Interviewer: What chemical problem does this site on the DUF3562 domain-containing protein from Burkholderia pose?

Designer: It mixes surfaces that want different partners. Helices present the acids D29, D30 and D43 near greasy M25, L28 and I32. Beside them, a loop from A36 to I41 offers small side chains and exposed backbone, and R46 adds positive charge. A binder has to satisfy charge, grease and backbone polarity together.

Interviewer: Here are the sequences, beginning with the target.
Target: MHQDTLFDSLLAAARRRSITEGEVMHMLDDEIARLADGARIHDYLRVIAIRRVRERIVSHARAADEAHARRPGAR
Starting nanobody: QVQLQESGGGLVQAGGSLRLSCVASGRLSRYNAMVWFRQAPGKERKFVAAIYLEKINYAESVKGRFTISRDNAKNTVHLQMNSLKPEDTAVYYCHSSRIALGLHYWGKGTQVTVSS

A model of the two together, with the target as the first chain:
Amino acid sequence: MHQDTLFDSLLAAARRRSITEGEVMHMLDDEIARLADGARIHDYLRVIAIRRVRERIVSHARAADEAHARRPGAR
Amino acid sequence: QVQLQESGGGLVQAGGSLRLSCVASGRLSRYNAMVWFRQAPGKERKFVAAIYLEKINYAESVKGRFTISRDNAKNTVHLQMNSLKPEDTAVYYCHSSRIALGLHYWGKGTQVTVSS
Repeated sequence: MHQDTLFDSLLAAARRRSITEGEVMHMLDDEIARLADGARIHDYLRVIAIRRVRERIVSHARAADEAHARRPGAR
Repeated sequence: QVQLQESGGGLVQAGGSLRLSCVASGRLSRYNAMVWFRQAPGKERKFVAAIYLEKINYAESVKGRFTISRDNAKNTVHLQMNSLKPEDTAVYYCHSSRIALGLHYWGKGTQVTVSS
């Protein structure tokens, strides 16, 4: 029996940035709307959208971490 | 669980028109994609038309002849089929997808038969 591991990973990343489930769903809805050419709906659109939203969230976290790490003389 | 119920199918002569309706039990979000598919005997189910938010898409074979429309207040989607051809003969299925949640619902289908 398998869980929706990809979606759970997205929610975990979002919670680390204090992004609510409601905000995640909105981000997913937006990405799905962007990926849908016209109203072409494919079973795979959800998977693609989850991956893109997660990478966006993770990428912002890495950028913030790197900027923080460059601070001189941190205590 | 949402149930979808199609109606409006039947037997019609080539060149004629039919209007299919799909009514959902319960309330659908505006983020539900609503799609019509059709399946001819022995063939795989094929896309016909979809409406998602403000976006509409048609299979090339029905463009200009079929029109999809949606009434969110009545939880209803319609497919107006004009200039029907024998090639349009199929069971027509209504499908709803709340894509972000991975939820999918199918109707039982309605038969459309176009005679020459």

Designer: Residues are numbered sequentially along each chain. The structures and the binding effects discussed here are all computed; no laboratory has measured them, and whether any design really binds is unknown. In the starting model, the nanobody's Y31 sits in CDR1, Y52, K55 and N57 in CDR2, and R98 through L101 in CDR3. This design is the first parent.

Interviewer: The first trial is Y to R at position 52, in CDR2. How does it fare?

Designer: It scores far below the parent, which stays. Y52 packs on the target's I32, A33 and I41, a largely greasy patch. The model doesn't place R52 reliably, so its new contacts can't be read. A likely reason is that a charged chain suits this patch less well than an aromatic ring.

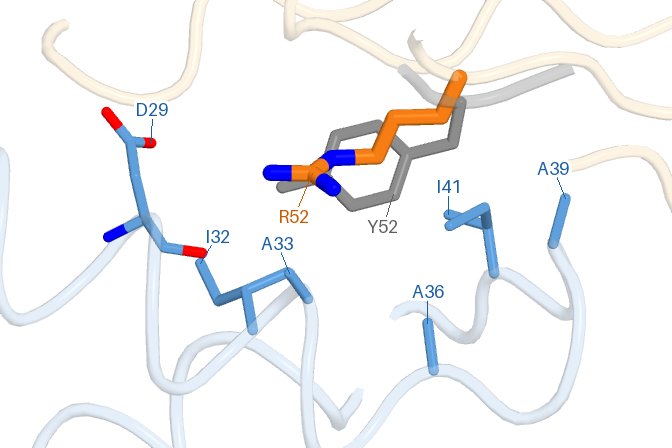
Swap Y52R, laid onto the earlier design's pose, with the old side chain gray, the new one orange and the target's I32, A33 and I41 among the residues in blue. In every panel, a dashed line is a polar contact in that particular model; the description keeps to bonds found in a majority of the models.

Interviewer: Now R to Y at position 98, in CDR3.

Designer: This swap is computed to be strongly unfavorable, and the parent is kept. R98 forms a salt bridge with the target's D29. Tyrosine carries no positive charge to answer that acid, which probably accounts for the drop, though the model gives no dependable position for Y98.

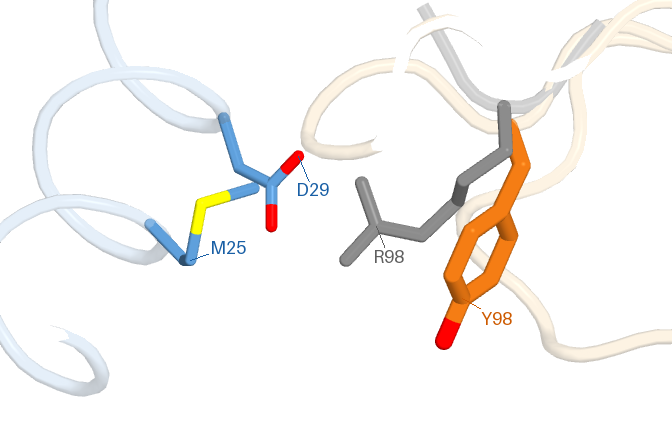
Swap R98Y, laid onto the earlier design's pose, beside the target's M25 and D29.

Interviewer: Back in CDR2, K to L at position 55. What happens?

Designer: The variant lands far below the parent, so K55 remains. That lysine hydrogen-bonds to the backbone of the target's A33 and packs on G38 and A39. Leucine can pack but cannot make a side-chain hydrogen bond, a plausible cause of the loss. Its own placement is uncertain.

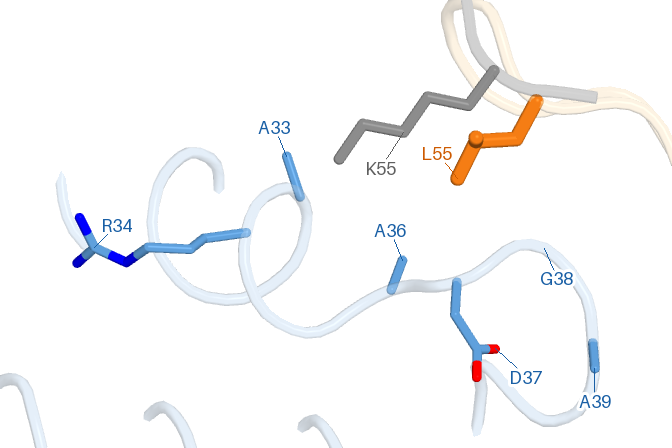
Swap K55L near the target's A33, G38 and A39.

Interviewer: The same position can take an aromatic residue: K to Y at position 55.

Designer: It scores below the parent, by a smaller margin than leucine does, and isn't carried forward. Tyrosine has a polar hydroxyl but lacks lysine's charge and its long, flexible chain. That may be why it is a poor replacement, although the model leaves Y55's actual contacts unclear.

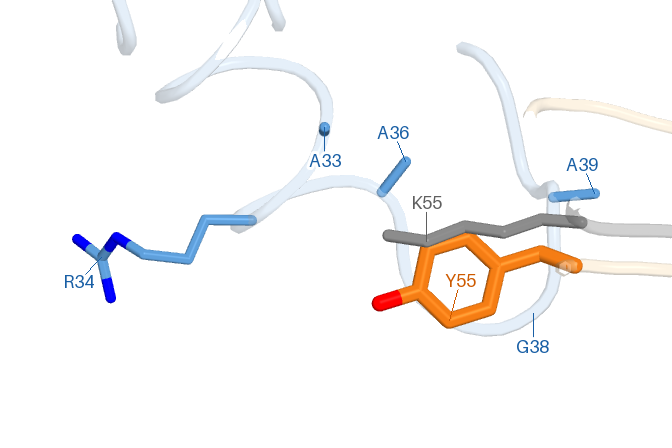
Swap K55Y near the target's A33, G38 and A39.

Interviewer: And R to F at position 98?

Designer: Far below the parent again, which therefore stands. Phenylalanine, like tyrosine in the earlier trial, removes the positive charge that pairs with the target's D29. Both aromatic swaps fit the inference that charge matters here, even though F98 has no trustworthy modelled position.

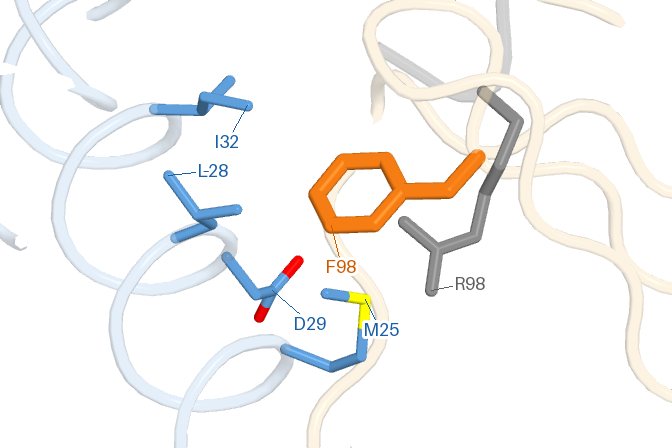
Swap R98F near the target's M25, L28, D29 and I32.

Interviewer: The next trial makes three CDR2 swaps at once: Y to L at position 52, L to T at position 53, and K to N at position 55.

Designer: Together they are computed to be unfavorable, and the parent is unchanged. Y52 and K55 supply the packing and hydrogen bond already described, while L53 only grazes the target's A33. None of the three new residues is placed confidently. Losing the aromatic ring and the lysine charge may both contribute, but this trial can't divide the blame.

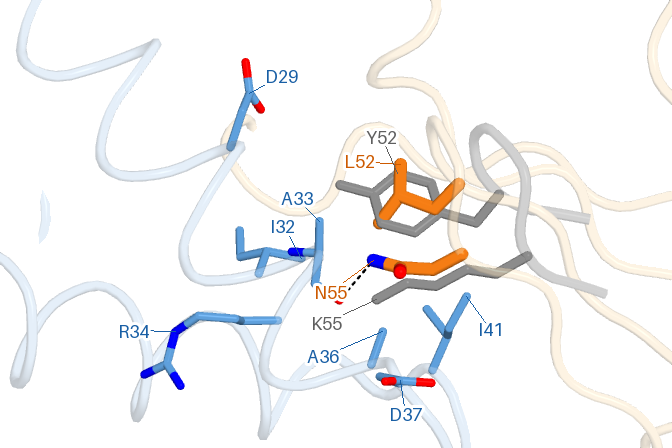
Swaps Y52L and K55N near the target's I32, A33, G38's neighbor D37 and I41.

Interviewer: Another triple: L to M at position 53 and I to T at position 56, both in CDR2, with G to Q at position 102 in CDR3.

Designer: The combination scores above the parent and becomes the new parent. M53 now packs on the target's A33, and Q102 packs on R46, where glycine made only marginal contact. T56 is as peripheral to A39 as I56 was. Elsewhere, Y31 gains packing and a hydrogen bond to D30, and Y52 gains a hydrogen bond to the backbone of A33. Longer side chains at 53 and 102 may help by reaching more of the target, but no single swap earns the credit here.

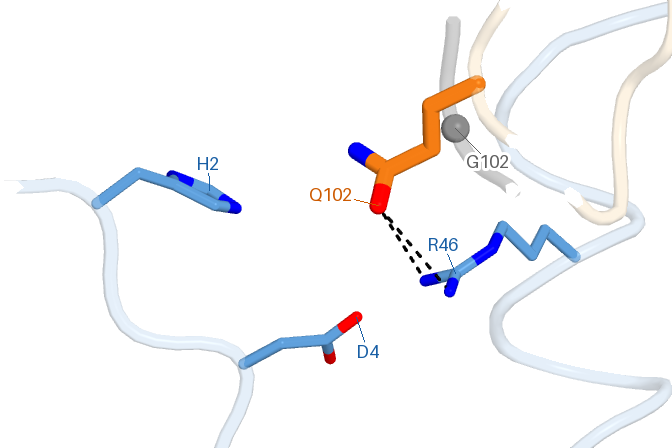
Swap G102Q near the target's H2, D4 and R46.

Interviewer: With that parent in place, consider Y to R at position 31, in CDR1.

Designer: The swap falls far below the parent and is dropped. Y31 packs on the target's D29 and D30 and hydrogen-bonds to D30. R31 forms salt bridges with both acids, yet it no longer packs on D30, and Y52 loses its hydrogen bond to the backbone of A33. The added charge pairing apparently doesn't make up for the lost aromatic contact.

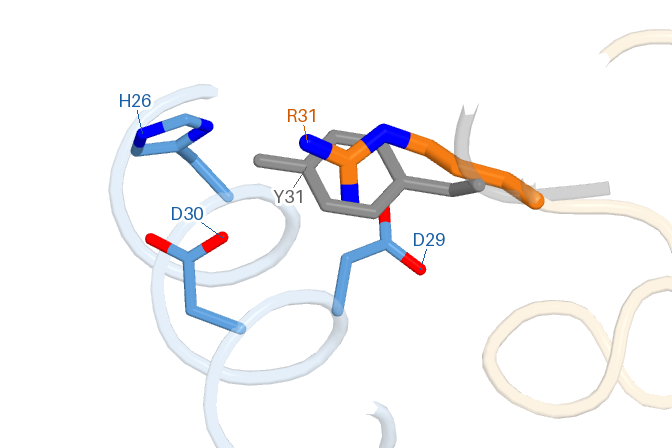
Swap Y31R near the target's H26, D29 and D30.

Interviewer: In CDR3, A to G at position 100.

Designer: This is computed to be highly unfavorable, leaving the parent in place. A100 packs on the target's L28 and D29, while its backbone hydrogen-bonds to R46. Glycine has no side chain to fill that space, a likely part of the problem. The model is unsure where G100 sits.

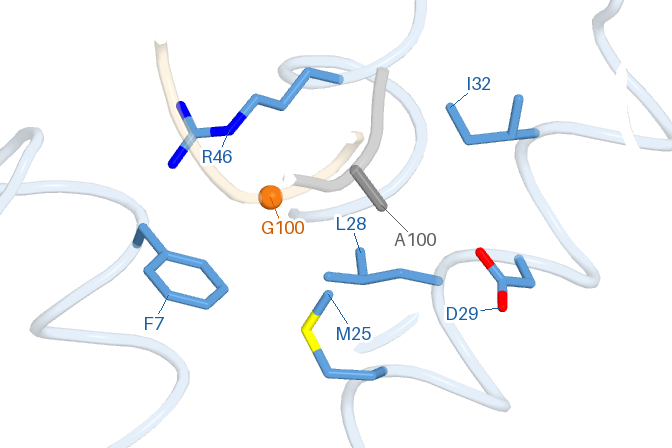
Swap A100G near the target's L28, D29 and R46.

Interviewer: Now Q back to G at position 102, alone.

Designer: It scores below the parent, so Q102 stays. Glycine leaves only slight contact with the target's R46. The backbone of I99 gains a hydrogen bond to R46, but packing by Y31 on D30, I99 on D43 and A100 on D29 disappears. This isolates position 102: with the other two swaps present, glutamine is predicted to help, plausibly through its longer polar side chain.

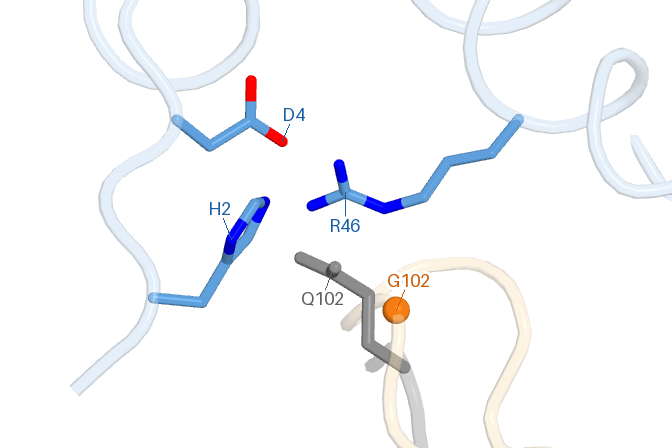
Swap Q102G near the target's H2, D4 and R46.

Interviewer: What about Y to S at position 31?

Designer: Below the parent, and not adopted. S31 hydrogen-bonds to the target's D29 and packs on it, but the contacts with D30 are gone. Y52 also loses its hydrogen bond to the backbone of A33. Serine keeps some polarity without the aromatic ring, so the ring's missing surface is a reasonable explanation.

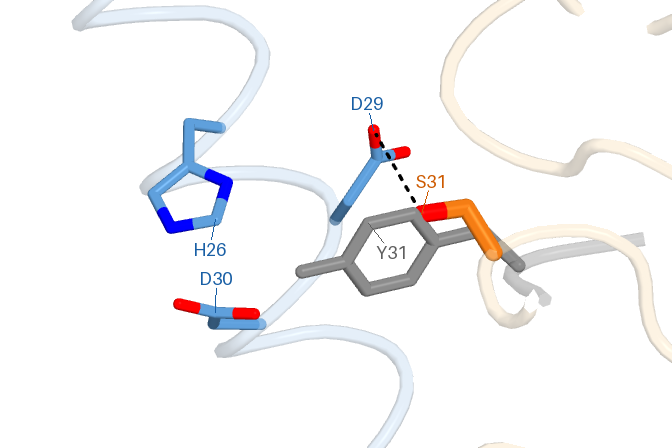
Swap Y31S near the target's H26, D29 and D30.

Interviewer: Still in CDR1, A to N at the nanobody's position 33.

Designer: The swap is computed to be favorable, and N33 joins the parent. The nanobody's A33 merely packs on the target's I41. N33 keeps that packing and hydrogen-bonds to the backbone of A39 and I41. K55 loses its hydrogen bond to the backbone of the target's A33, but N57 gains one to the backbone of A39. A polar side chain facing exposed backbone probably explains the benefit.

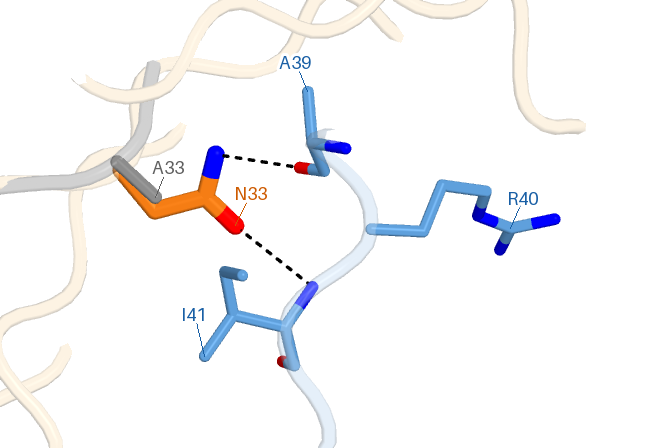
Swap A33N in the nanobody near the target's A39, R40 and I41.

Interviewer: Y to R at position 31 can be tried again in this new setting.

Designer: It still scores below the parent, which is retained. R31 makes a salt bridge with the target's D29 but loses tyrosine's packing and hydrogen bond to D30. N33 also gives up its hydrogen bond to the backbone of I41. As before, charge seems a poor substitute for the aromatic ring.

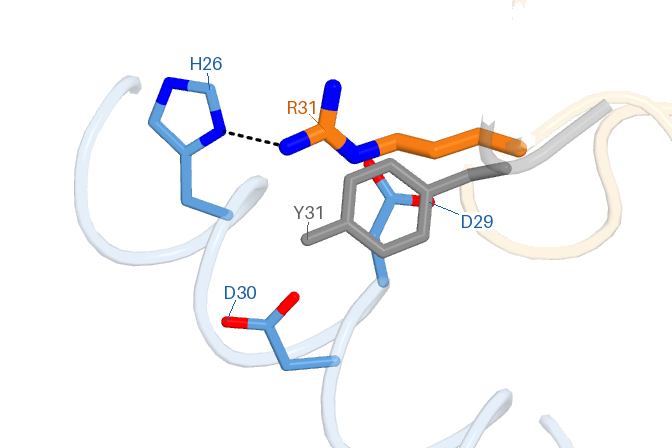
Swap Y31R, in the design carrying N33, near the target's H26, D29 and D30.

Interviewer: The next trial combines Y to S at position 52, R to Y at position 98, and L to G at position 101.

Designer: The trio falls far below the parent, so none of it is kept. In the parent, Y52 packs on the target's A33, A36, A39 and I41, R98 pairs with D29, and L101 packs on M25. The new side chains have no reliable placement. Losing aromatic surface, charge and greasy bulk together fits the result, but their shares can't be separated.

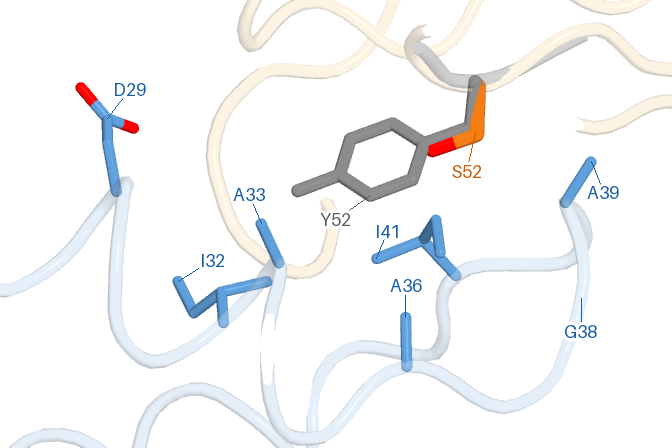
Swap Y52S, laid onto the earlier design's pose, near the target's A33, A36, A39 and I41.

Interviewer: Position 101 alone, then: L to W.

Designer: This one scores above the parent, and W101 is carried forward. The listed contact is the same before and after, packing on the target's M25, so the contacts alone don't explain the gain. Tryptophan's larger aromatic surface against a greasy methionine is a reasonable inference.

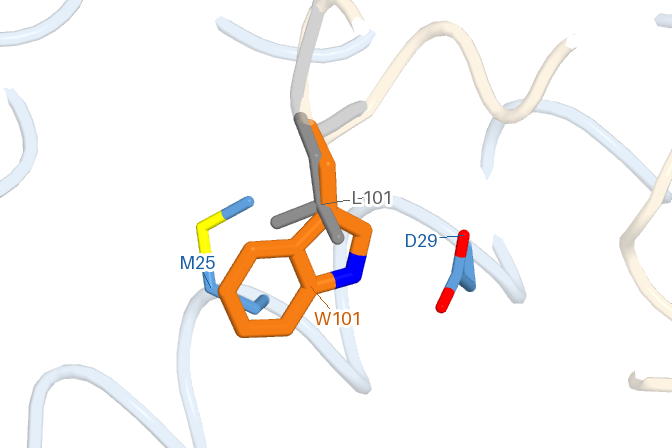
Swap L101W near the target's M25 and D29.

Interviewer: Now N to Y at position 33, W to L at position 101, and Q to G at position 102, together.

Designer: They are computed to be strongly unfavorable, and the parent holds. Y33 keeps a hydrogen bond to the backbone of the target's A39 but loses the one to I41. L101 still packs on M25, while G102 loses the hydrogen bond and packing that Q102 makes with R46. Less polar contact is a likely factor, though the share due to Y33 remains unknown.

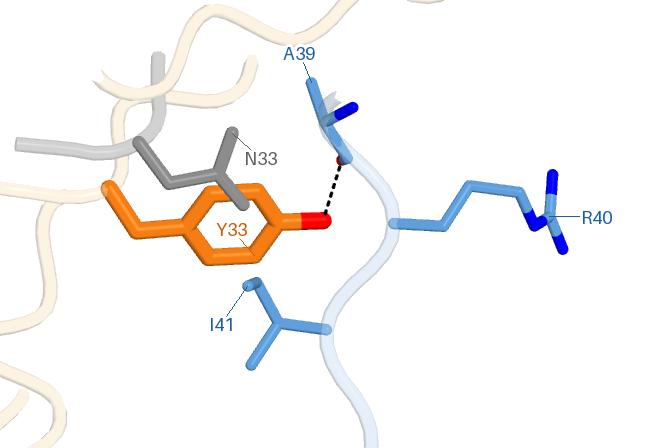
Swap N33Y near the target's A39, R40 and I41.

Interviewer: And A to W at position 100?

Designer: Far below the parent, so A100 is kept. W100 packs on many target residues, including F7, M25, L28 and I32, and its backbone still hydrogen-bonds to R46. However, Y31 loses its packing on H26 and all its contact with D30. The extra contacts don't bring a predicted gain; tryptophan's bulk may disturb the neighboring fit.

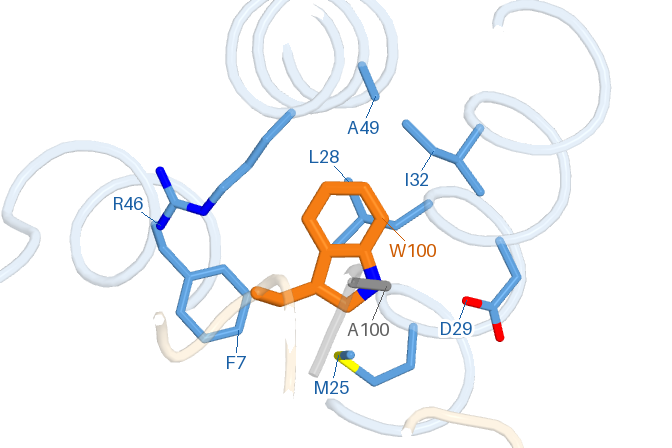
Swap A100W near the target's F7, M25, L28, I32 and R46.

Interviewer: Which design stands at the end?

Designer: The parent carrying N33, M53, T56, W101 and Q102 is the overall best, and it scores far above the starting design in the predictions.
Final nanobody: QVQLQESGGGLVQAGGSLRLSCVASGRLSRYNNMVWFRQAPGKERKFVAAIYMEKTNYAESVKGRFTISRDNAKNTVHLQMNSLKPEDTAVYYCHSSRIAWQLHYWGKGTQVTVSS

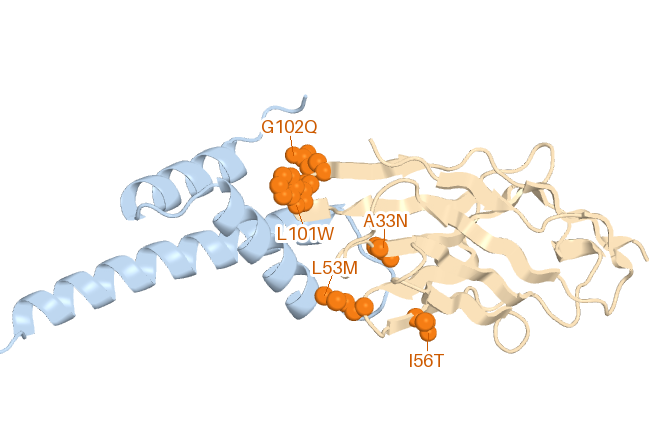
The whole final complex, with the target pale blue, the nanobody pale orange and the side chains that differ from the start shown as orange spheres.

Interviewer: So what does this target want from a binder?

Designer: The predictions favor a positive charge at 98 to meet the target's D29, and an aromatic tyrosine at 31 beside D29 and D30. Arginine and serine both score lower at 31, even while contacting D29. At 52, tyrosine suits the patch around A33 and I41; arginine alone fares badly, while leucine and serine were tested only in combinations.

At 55, lysine is preferred over leucine and tyrosine, and in the final model it hydrogen-bonds to the backbone of A36. Asparagine at 33 suits the exposed backbone of A39 and I41. Position 100 favors alanine: glycine and tryptophan both score far lower. Tryptophan at 101 suits M25, and glutamine at 102 suits R46.

The separate value of M53 and T56 remains unresolved. What the predictions advise against is removing the charge at 98, trading the ring at 31 for charge or a small polar group, or adding bulk at 100 simply to collect contacts.